# Substitutions in an antibody Fv against a GIY-YIG domain-containing protein

The target, a GIY-YIG domain-containing protein: MAKTQYHIYVIELRKKVFTENAKFRAANPQFNGVLECLYVGMTSKTPKERFLQHKTGYRNAKGYKLSSNIVEKYGSYLRPSLYNHIKPLATRAEALKMEKALALQLRKKRYAVWFN

The starting antibody Fv: VH: EVQLLESGGGLVQPGGSLRLSCAASGFTVSDYYMSWVRQAPGKGLEWVSSIIDGSGDTYYADSVKGRFTISRDNSKNTLYLQMNSLRAEDTAVYYCARHDLTALSSKTSREVWGQGTTVTVSS VL: QAVLTQPASLSASPGASASLTCTLRSGFSVGDYFIYWYQQKPGSPPQYLLRYISDSIKQQGSGVPSRFSGSKDASANAGILLISGLQSEDEADYYCMILESWPRVFGGGTKLTVL

In silico complex, binder last:
């Protein structure tokens, strides 16, 4: 049986995402400008591999874009201190739940956060 | 009225320790992002350390990492800076500051700074 | 690592305007950063003046006169503090600050003299 593991990760975004992207801004009315702009995701790859996919605009063999336009344009680097405490998850469903939970937790701390 | 009152500064020998206090009134310390900023005699401002609201996550300048610890005591509504292994270059006025939490849609904001406490590190 | 450079001093006449610059090191774009400005008079703590992100997202410090305003000059890669209608009480040191992830970064400060 395949032993797929799902990793939660956090990417710091250039702060100009907040001034330039209306949807990002609308999603983050709590942002006070003191902390960072972040992207929270999950992946069955390593966080480094997934970040590279975002930065290069990855498309699958069928031509569908499986990468984030926000991370492609604004992604700076991974923030391991914000996710290293999260162990890999066994299922995609658990990973999606954790991705959302982490994103909302970071918004409560006054980060501006994007996630899918 | 929002106020910040620093204390605990003084003269200390190299390698010594001091604990600075920043007593807050008019607000709850744990609800706000709080910082220590220092200013050496005749020099500019240098960020030292921060503690963020709710989570208690802490951040340090490289020059103090491993030697200084920021903390708070919610029962006393007080921010602390524990300074160990002090060096001559740590000589400065130390300010505590409360950062604004108002959303960026507001047209006004407020930061509150204390009057500072002086730390002198000399033999 | 981001570095902010401010001129050490600037002189201007009462009633004139002063434009204080805060230049970000090559390799960093001023458009990526929120710019904060502080005033400090001798013997006193710094006082928050304002912060500027864009023309649509900017905040004035409580009680700070509207003659203090912020902007950015993208071609110079700089934050700008404009003080119009200079008064003798505006004579002070002025610091800019940017929010990077960590550490937080201050400029070296500009001493403004009103003659």
């Amino acid at each position: 049986m395949a032993k797929t593991q799902y990793h939660i990760y956090v990417i710091e975004l250039r702060k100009k995402v907040f001034t330039e992207n209306a949807k990002f801004r609308a999603a983050n009315p709590q942002f006070n400008g003191v902390l960072e702009c972040l992207y929270v995701g999950m992946t069955s790859k390593t966080p480094k591999e997934r970040f590279l996919q975002h930065k290069t605009g990855y498309r699958n063999a069928k031509g569908y874009k499986l990468s984030s336009n926000i991370v492609e344009k604004y992604g700076s680097y991974l923030r391991p201190s914000l996710y290293n405490h999260i162990k890999p998850l066994a299922t995609r469903a658990e990973a999606l739940k954790m991705e959302k939970a982490l994103a909302l937790q970071l918004r409560k701390k006054r980060y501006a956060v994007w996630f899918n | 009225e929002v106020q910040l009152l620093e204390s605990g500064g003084g003269l200390v020998q190299p390698g010594g320790s001091l604990r600075l206090s920043c007593a807050a009134s008019g607000f709850t310390v744990s609800d706000y992002y709080m910082s220590w900023v220092r200013q050496a005699p005749g020099k500019g401002l240098e960020w030292v350390s921060s503690i963020i609201d709710g989570s208690g996550d802490t951040y340090y300048a490289d020059s103090v990492k491993g030697r200084f610890t920021i903390s708070r005591d919610n029962s006393k509504n007080t921010l602390y800076l524990q300074m160990n292994s002090l060096r001559a270059e740590d000589t400065a006025v130390y300010y505590c500051a409360r950062h604004d939490l108002t959303a960026l849609s507001s047209k006004t904001s407020r930061e509150v700074w204390g009057q500072g406490t002086t730390v002198t590190v000399s033999s | 690592q981001a570095v902010l450079t401010q001129p050490a001093s600037l002189s201007a006449s009462p009633g004139a305007s002063a434009s204080l610059t805060c230049t970000l090191r090559s390799g960093f774009s001023v458009g990526d950063y929120f710019i904060y400005w502080y005033q400090q008079k001798p013997g006193s703590p710094p006082q928050y003046l304002l912060r500027y992100i864009s023309d649509s997202i900017k905040q004035q410090g409580s009680g700070v006169p509207s003659r203090f305003s912020g902007s950015k000059d993208a071609s110079a890669n700089a934050g700008i503090l404009l003080i119009s209608g200079l008064q003798s009480e505006d004579e002070a040191d002025y610091y800019c600050m940017i929010l990077e992830s960590w550490p937080r970064v201050f400029g070296g400060g500009t001493k403004l003299t009103v003659l």

The site centered on a target loop, Phe31 to Glu36, flanked by Phe18 and the basic residues Arg14, Lys15 and Lys16. Antibody residues are marked HC (heavy chain) or LC (light chain) and numbered sequentially along each chain; unmarked residues belong to the target. All structures and binding outcomes here were computed, not measured in an assay.

Each trial was compared with the parent sequence, the best design up to that point.

## Trial 1: HC Y59M + LC F34W

HC Tyr59 grazed Arg79 and Tyr111, while LC Phe34 lay against Lys15, Phe31 and Gly33. The variant was predicted to bind more weakly. It could not be placed reliably, so crowding by the larger tryptophan was only a possible explanation.

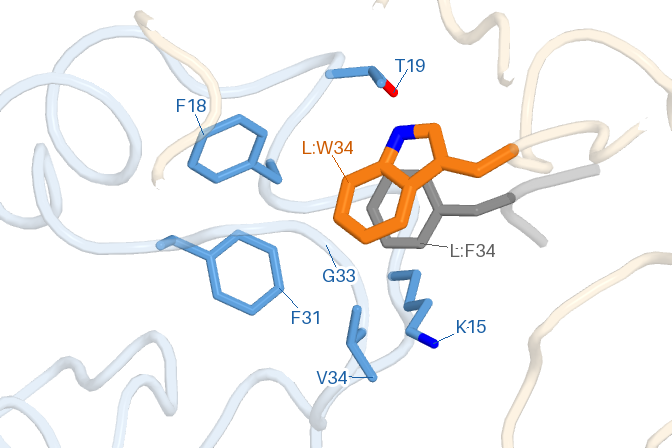
LC F34W near Lys15, Phe31 and Gly33, with the old side chain gray, the new one orange and target residues blue. In every panel, a dashed line is a polar contact in that particular model; the text follows the consensus of the predictions, so the two can differ.

## Trial 2: HC Y33D + LC F34L

HC Tyr33 covered Val34 and Leu35, and LC Phe34 met the same loop at Phe31 and Gly33. Predicted affinity was far lower. No dependable structure emerged, but losing both rings and putting a charge beside nonpolar residues probably weakened packing.

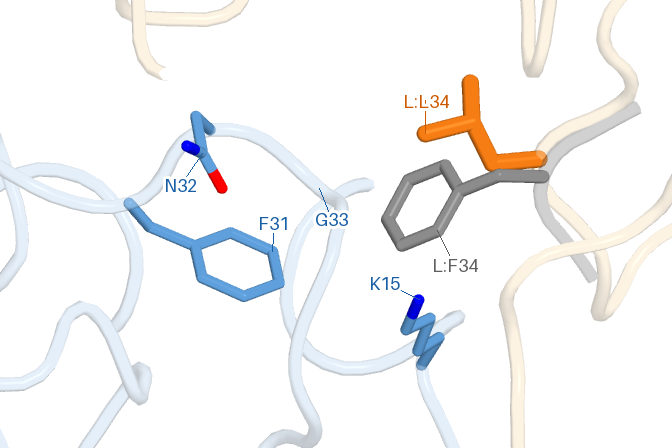
LC F34L beside Lys15, Phe31, Asn32 and Gly33.

## Trial 3: LC F34E + LC S101N

LC Phe34 adjoined Phe31, while LC Ser101 hydrogen-bonded to Glu12 and Tyr77 and touched Glu36. These substitutions were expected to hurt greatly. The new contacts were uncertain, although burying glutamate in place of a phenyl ring would likely be costly.

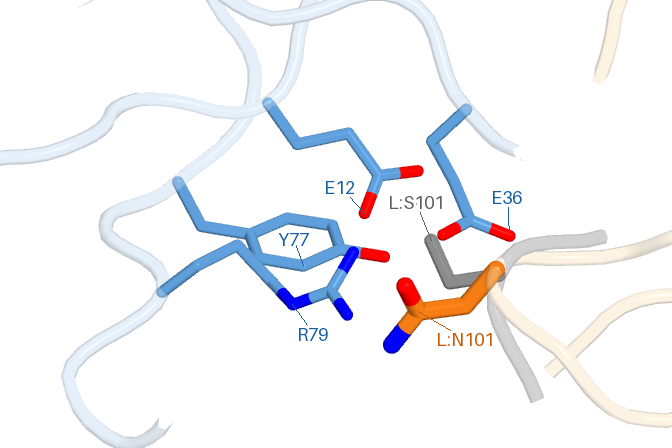
LC S101N, overlaid on the parent pose, near Glu12, Glu36 and Tyr77.

## Trial 4: HC I52N + HC L104Y

HC Ile52 rested on Leu35. HC Leu104 nestled among Phe18, Phe31, Asn32 and Gly33, with a main-chain hydrogen bond to Phe31. Predicted binding weakened, and the pose was unresolved. Tyrosine may have been too bulky here, but the two effects could not be separated.

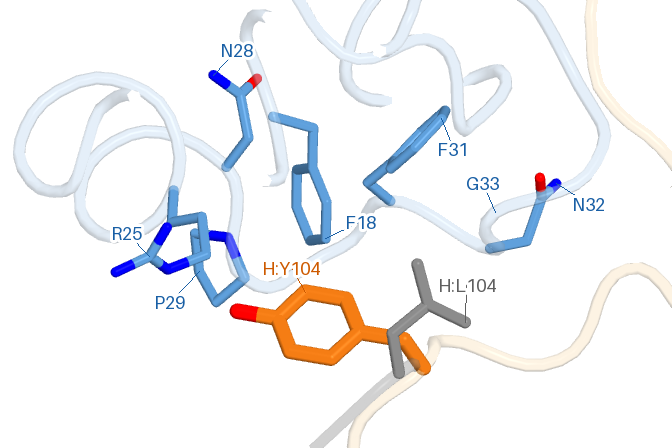
HC L104Y among Phe18, Arg25, Phe31 and Asn32.

## Trial 5: HC D53M + LC S101G

HC Asp53 just reached Lys109, and LC Ser101 bonded to Glu12 and Tyr77. The variant was predicted to bind much more weakly. Its geometry remained unclear; losing the serine hydroxyl or an acid near lysine could have contributed.

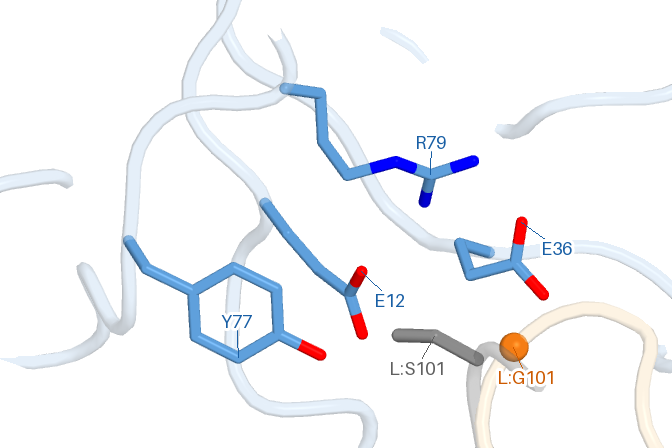
LC S101G, superimposed on the parent pose, with Glu12, Glu36 and Tyr77.

## Trial 6: HC D57Y + HC Y59L

HC Asp57 had no consistent target partner, and HC Tyr59 only brushed Arg79 and Tyr111. Predicted affinity was lower. The variant had no trustworthy pose, and the sparse original contacts did not explain the loss.

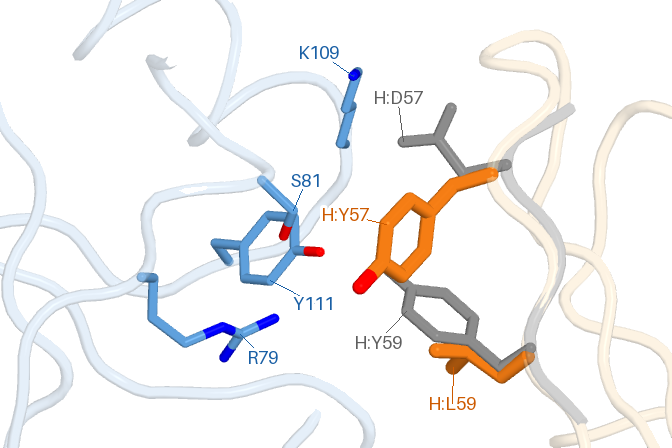
HC D57Y + HC Y59L, overlaid on the parent pose, near Arg79, Lys109 and Tyr111.

## Trial 7: LC D32Y + LC W102Y

LC Asp32 formed salt bridges with Arg14 and Lys16, whereas LC Trp102 skimmed Glu36 and Arg79. The pair was expected to hurt binding. Although the new arrangement was uncertain, neutral tyrosine could not retain the salt bridges, a plausible cost.

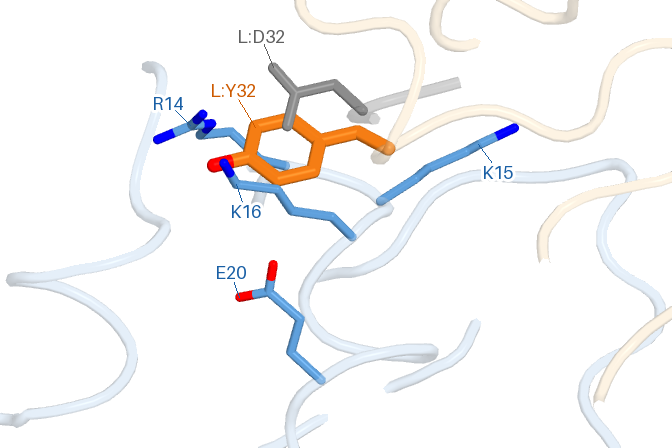
LC D32Y, placed on the parent pose, beside Arg14, Lys15 and Lys16.

## Trial 8: LC I53Y + LC L99F

LC Ile53 contacted Thr19, and LC Leu99 contacted Val34. With both made aromatic, the antibody was predicted to bind more weakly. No reliable model showed whether either ring fitted, so neither could be blamed individually.

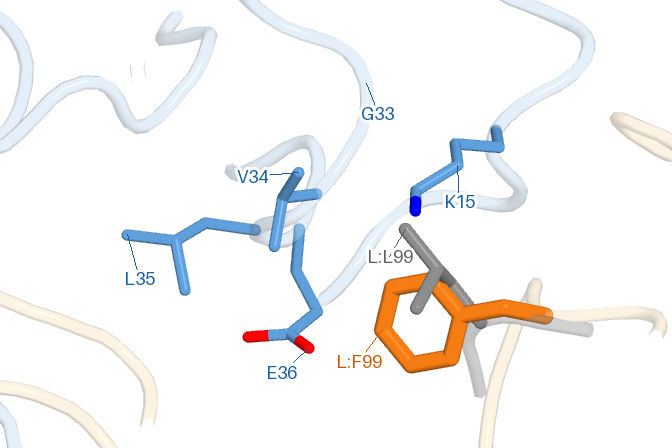
LC L99F near Gly33, Val34 and Leu35.

## Trial 9: LC D32G + LC I57V

LC Asp32 paired with Arg14 and Lys16, and LC Ile57 leaned on Phe18. Shortening both lowered predicted affinity. The contacts could not be established, but lost charge pairing and reduced packing were reasonable suspects. The starting design remained the parent sequence.

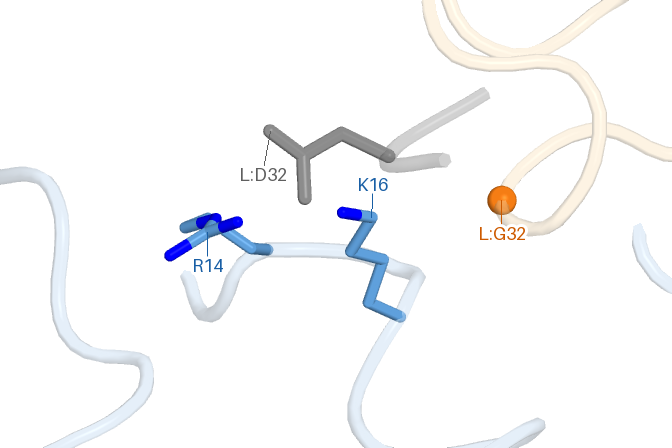
LC D32G beside Arg14 and Lys16.

## Trial 10: LC L99F + LC W102G

LC Leu99 sat against Val34, while bulky LC Trp102 made only glancing contact with Glu36 and Arg79. The variant was predicted to bind much more tightly and became the parent sequence.

The pose shifted. LC Phe99 covered both Gly33 and Val34, and LC Gly102 formed a main-chain hydrogen bond with Val34. HC Asp53 gained a salt bridge to Arg110. LC Asp32 exchanged its salt bridge and packing with Lys16 for hydrogen bonds to the Lys15 and Lys16 backbone, and HC Leu104 lost its bond to Phe31.

Small, flexible glycine may have let the two backbones approach while the phenyl ring extended the packing. Because L99F had also appeared in the less favorable trial 8, any benefit from it probably depended on the accompanying substitution.

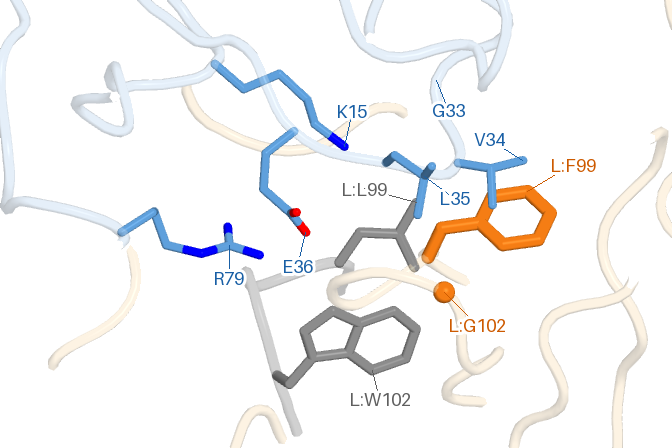
LC L99F + LC W102G with Gly33, Val34, Glu36 and Arg79.

## Trial 11: HC Y33A + LC F99D

HC Tyr33 and LC Phe99 both pressed on Val34, the latter also on Gly33. Predicted affinity fell sharply. No pose was convincing, but the substitutions probably stripped away the aromatic cover of Val34 and left a charge against a nonpolar surface.

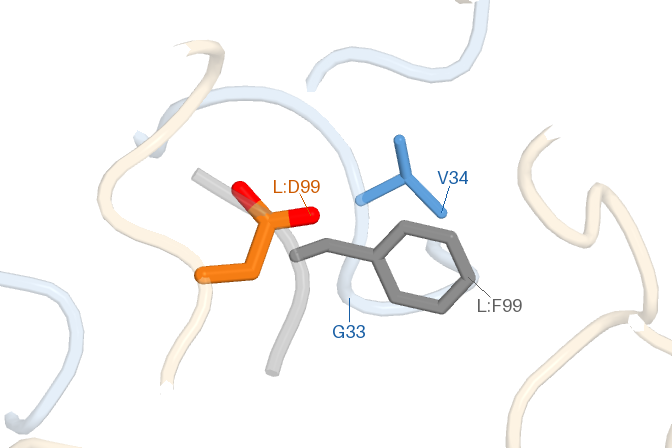
LC F99D beside Gly33 and Val34.

## Trial 12: LC F34S + LC S101Y

In the parent sequence, LC Phe34 touched Lys15, Phe18, Phe31 and Gly33, and LC Ser101 hydrogen-bonded to Glu36 through backbone and side chain. The pair was expected to hurt severely. With the structure in doubt, a cavity left by serine and crowding by tyrosine remained conjectures.

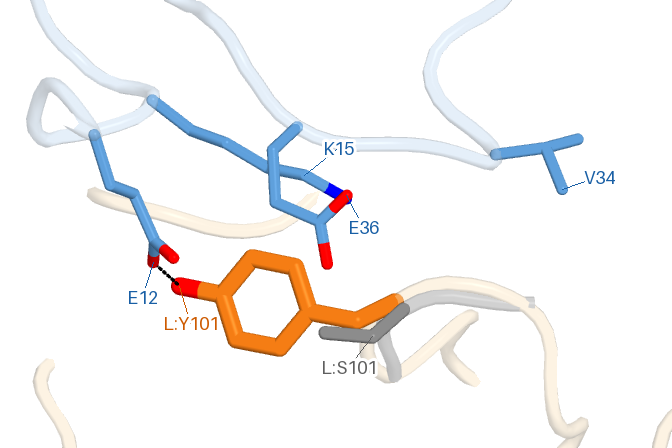
LC S101Y near Glu12, Lys15, Val34 and Glu36.

## Trial 13: LC D32E + LC I57V

LC Asp32 engaged Arg14 and the backbone of Lys15 and Lys16; LC Ile57 touched Phe18 and Arg25. The variant was predicted to bind far more weakly.

LC Glu32 kept the salt bridge and hydrogen bonds but lay against Lys16 instead of Arg14, and LC Val57 reached only Arg25. LC Phe34 lost Lys15, while LC Ile53 gained Thr19. Altered side-chain lengths may have loosened packing, though these modest changes did not fully explain so large a loss.

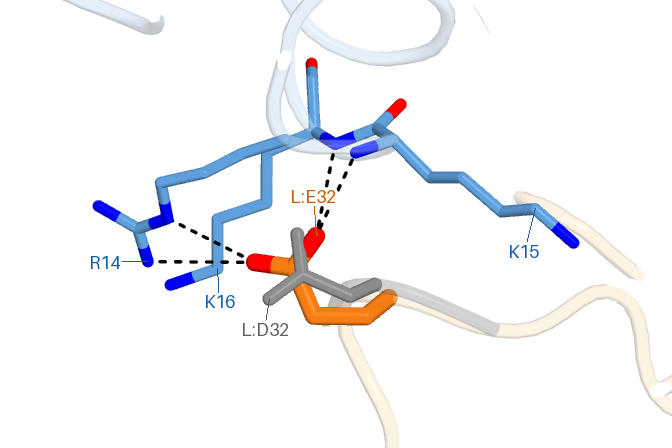
LC D32E with Arg14, Lys15 and Lys16.

## Trial 14: LC F99L + LC G102L

LC Phe99 spanned Gly33 and Val34, and LC Gly102 bonded to the Val34 backbone. Predicted affinity was lower with the two leucines.

LC Leu99 reached only Val34, and LC Leu102 touched Leu35 without the backbone bond. HC Tyr33 gained contacts with Leu35 and Lys109, and HC Leu104 regained its Phe31 bond. However, HC His99 lost Val34, LC Phe34 lost Phe18, and LC Asp32 lost its Lys15 bond. The added contacts apparently did not compensate for the fit that phenylalanine and glycine had allowed together.

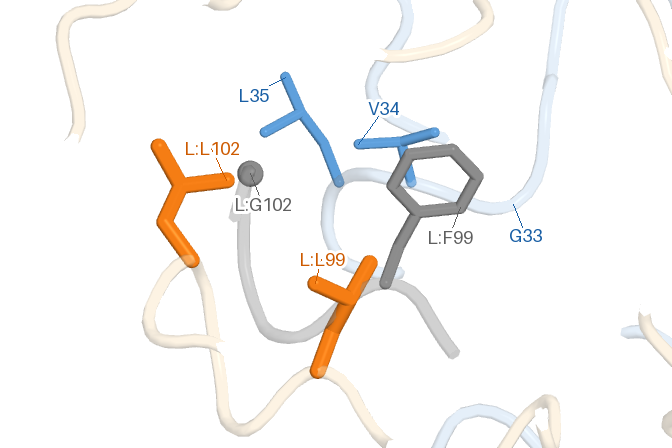
LC F99L + LC G102L against Gly33, Val34 and Leu35.

## Trial 15: HC I52Q + LC P103R

HC Ile52 lay on Leu35, and LC Pro103 had no persistent target contact. The variant was predicted to bind more tightly, and both substitutions were carried forward.

HC Gln52 hydrogen-bonded to the Lys109 backbone, and HC Asp57 gained a salt bridge to that lysine. LC Arg103 found no steady partner on the target. The long, polar glutamine plausibly suited this edge of the site, although an indirect contribution from the arginine could not be excluded.

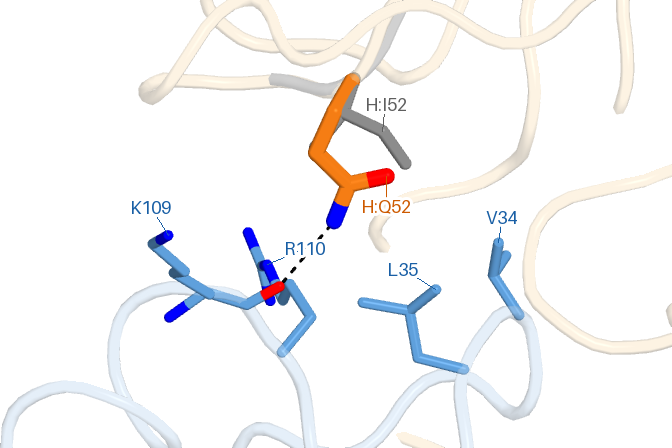
HC I52Q near Leu35, Lys109 and Arg110.

## Trial 16: LC Y36W + LC F99M

LC Tyr36 lightly contacted Asn32, while LC Phe99 covered Gly33 and Val34. The substitutions were expected to hurt and were not kept.

LC Trp36 reached Gly33, but LC Met99 touched only Val34. LC Arg51 gained a hydrogen bond to the Asn32 backbone as LC Asp32 lost its bond to Lys15. Flexible methionine may have matched the loop less well than a flat ring.

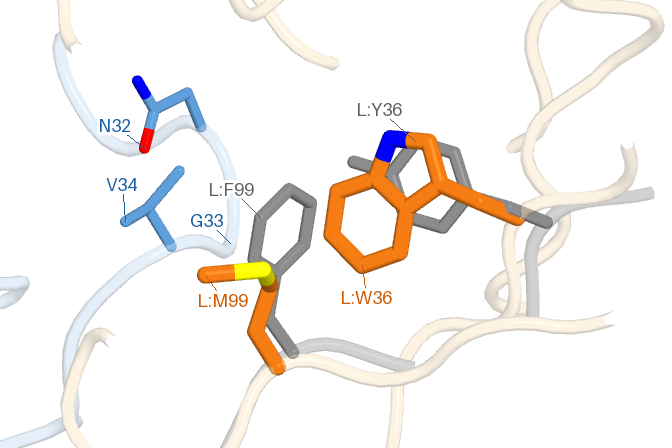
LC Y36W + LC F99M beside Asn32, Gly33 and Val34.

## The final design: HC I52Q + LC L99F + LC W102G + LC P103R

The best design came from trial 15 and was predicted to bind far more tightly than the start, with a confidently modelled interface.

Its sequence: VH: EVQLLESGGGLVQPGGSLRLSCAASGFTVSDYYMSWVRQAPGKGLEWVSSIQDGSGDTYYADSVKGRFTISRDNSKNTLYLQMNSLRAEDTAVYYCARHDLTALSSKTSREVWGQGTTVTVSS VL: QAVLTQPASLSASPGASASLTCTLRSGFSVGDYFIYWYQQKPGSPPQYLLRYISDSIKQQGSGVPSRFSGSKDASANAGILLISGLQSEDEADYYCMIFESGRRVFGGGTKLTVL

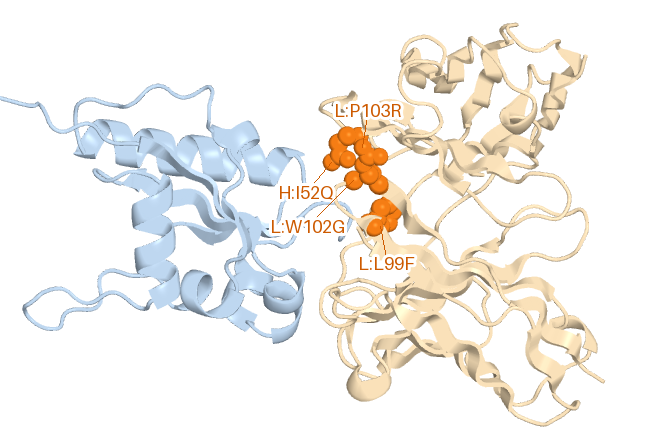
The final complex, with the target pale blue, the antibody pale orange and side chains that differ from the start as orange spheres.

## What the predictions favored

The predictions favored a nonpolar, largely aromatic surface around the target loop. HC Tyr33, HC His99 and LC Phe99 surrounded Val34, while LC Phe34 and HC Leu104 covered Phe18 and Phe31. Small residues were preferred alongside them, with LC Gly102 bonding to the Val34 backbone and LC Ser101 to Glu36.

At the basic edges, the models favored acidic and polar partners: LC Asp32 for Arg14, HC Asp53 for Arg110, and HC Asp57 and HC Gln52 for Lys109.

They disfavored variants that replaced the central rings with small or acidic residues, altered LC Asp32, LC Phe34 or LC Ser101, or carried bulk at LC position 102. Because every trial paired two substitutions, these preferences were best supported as combinations.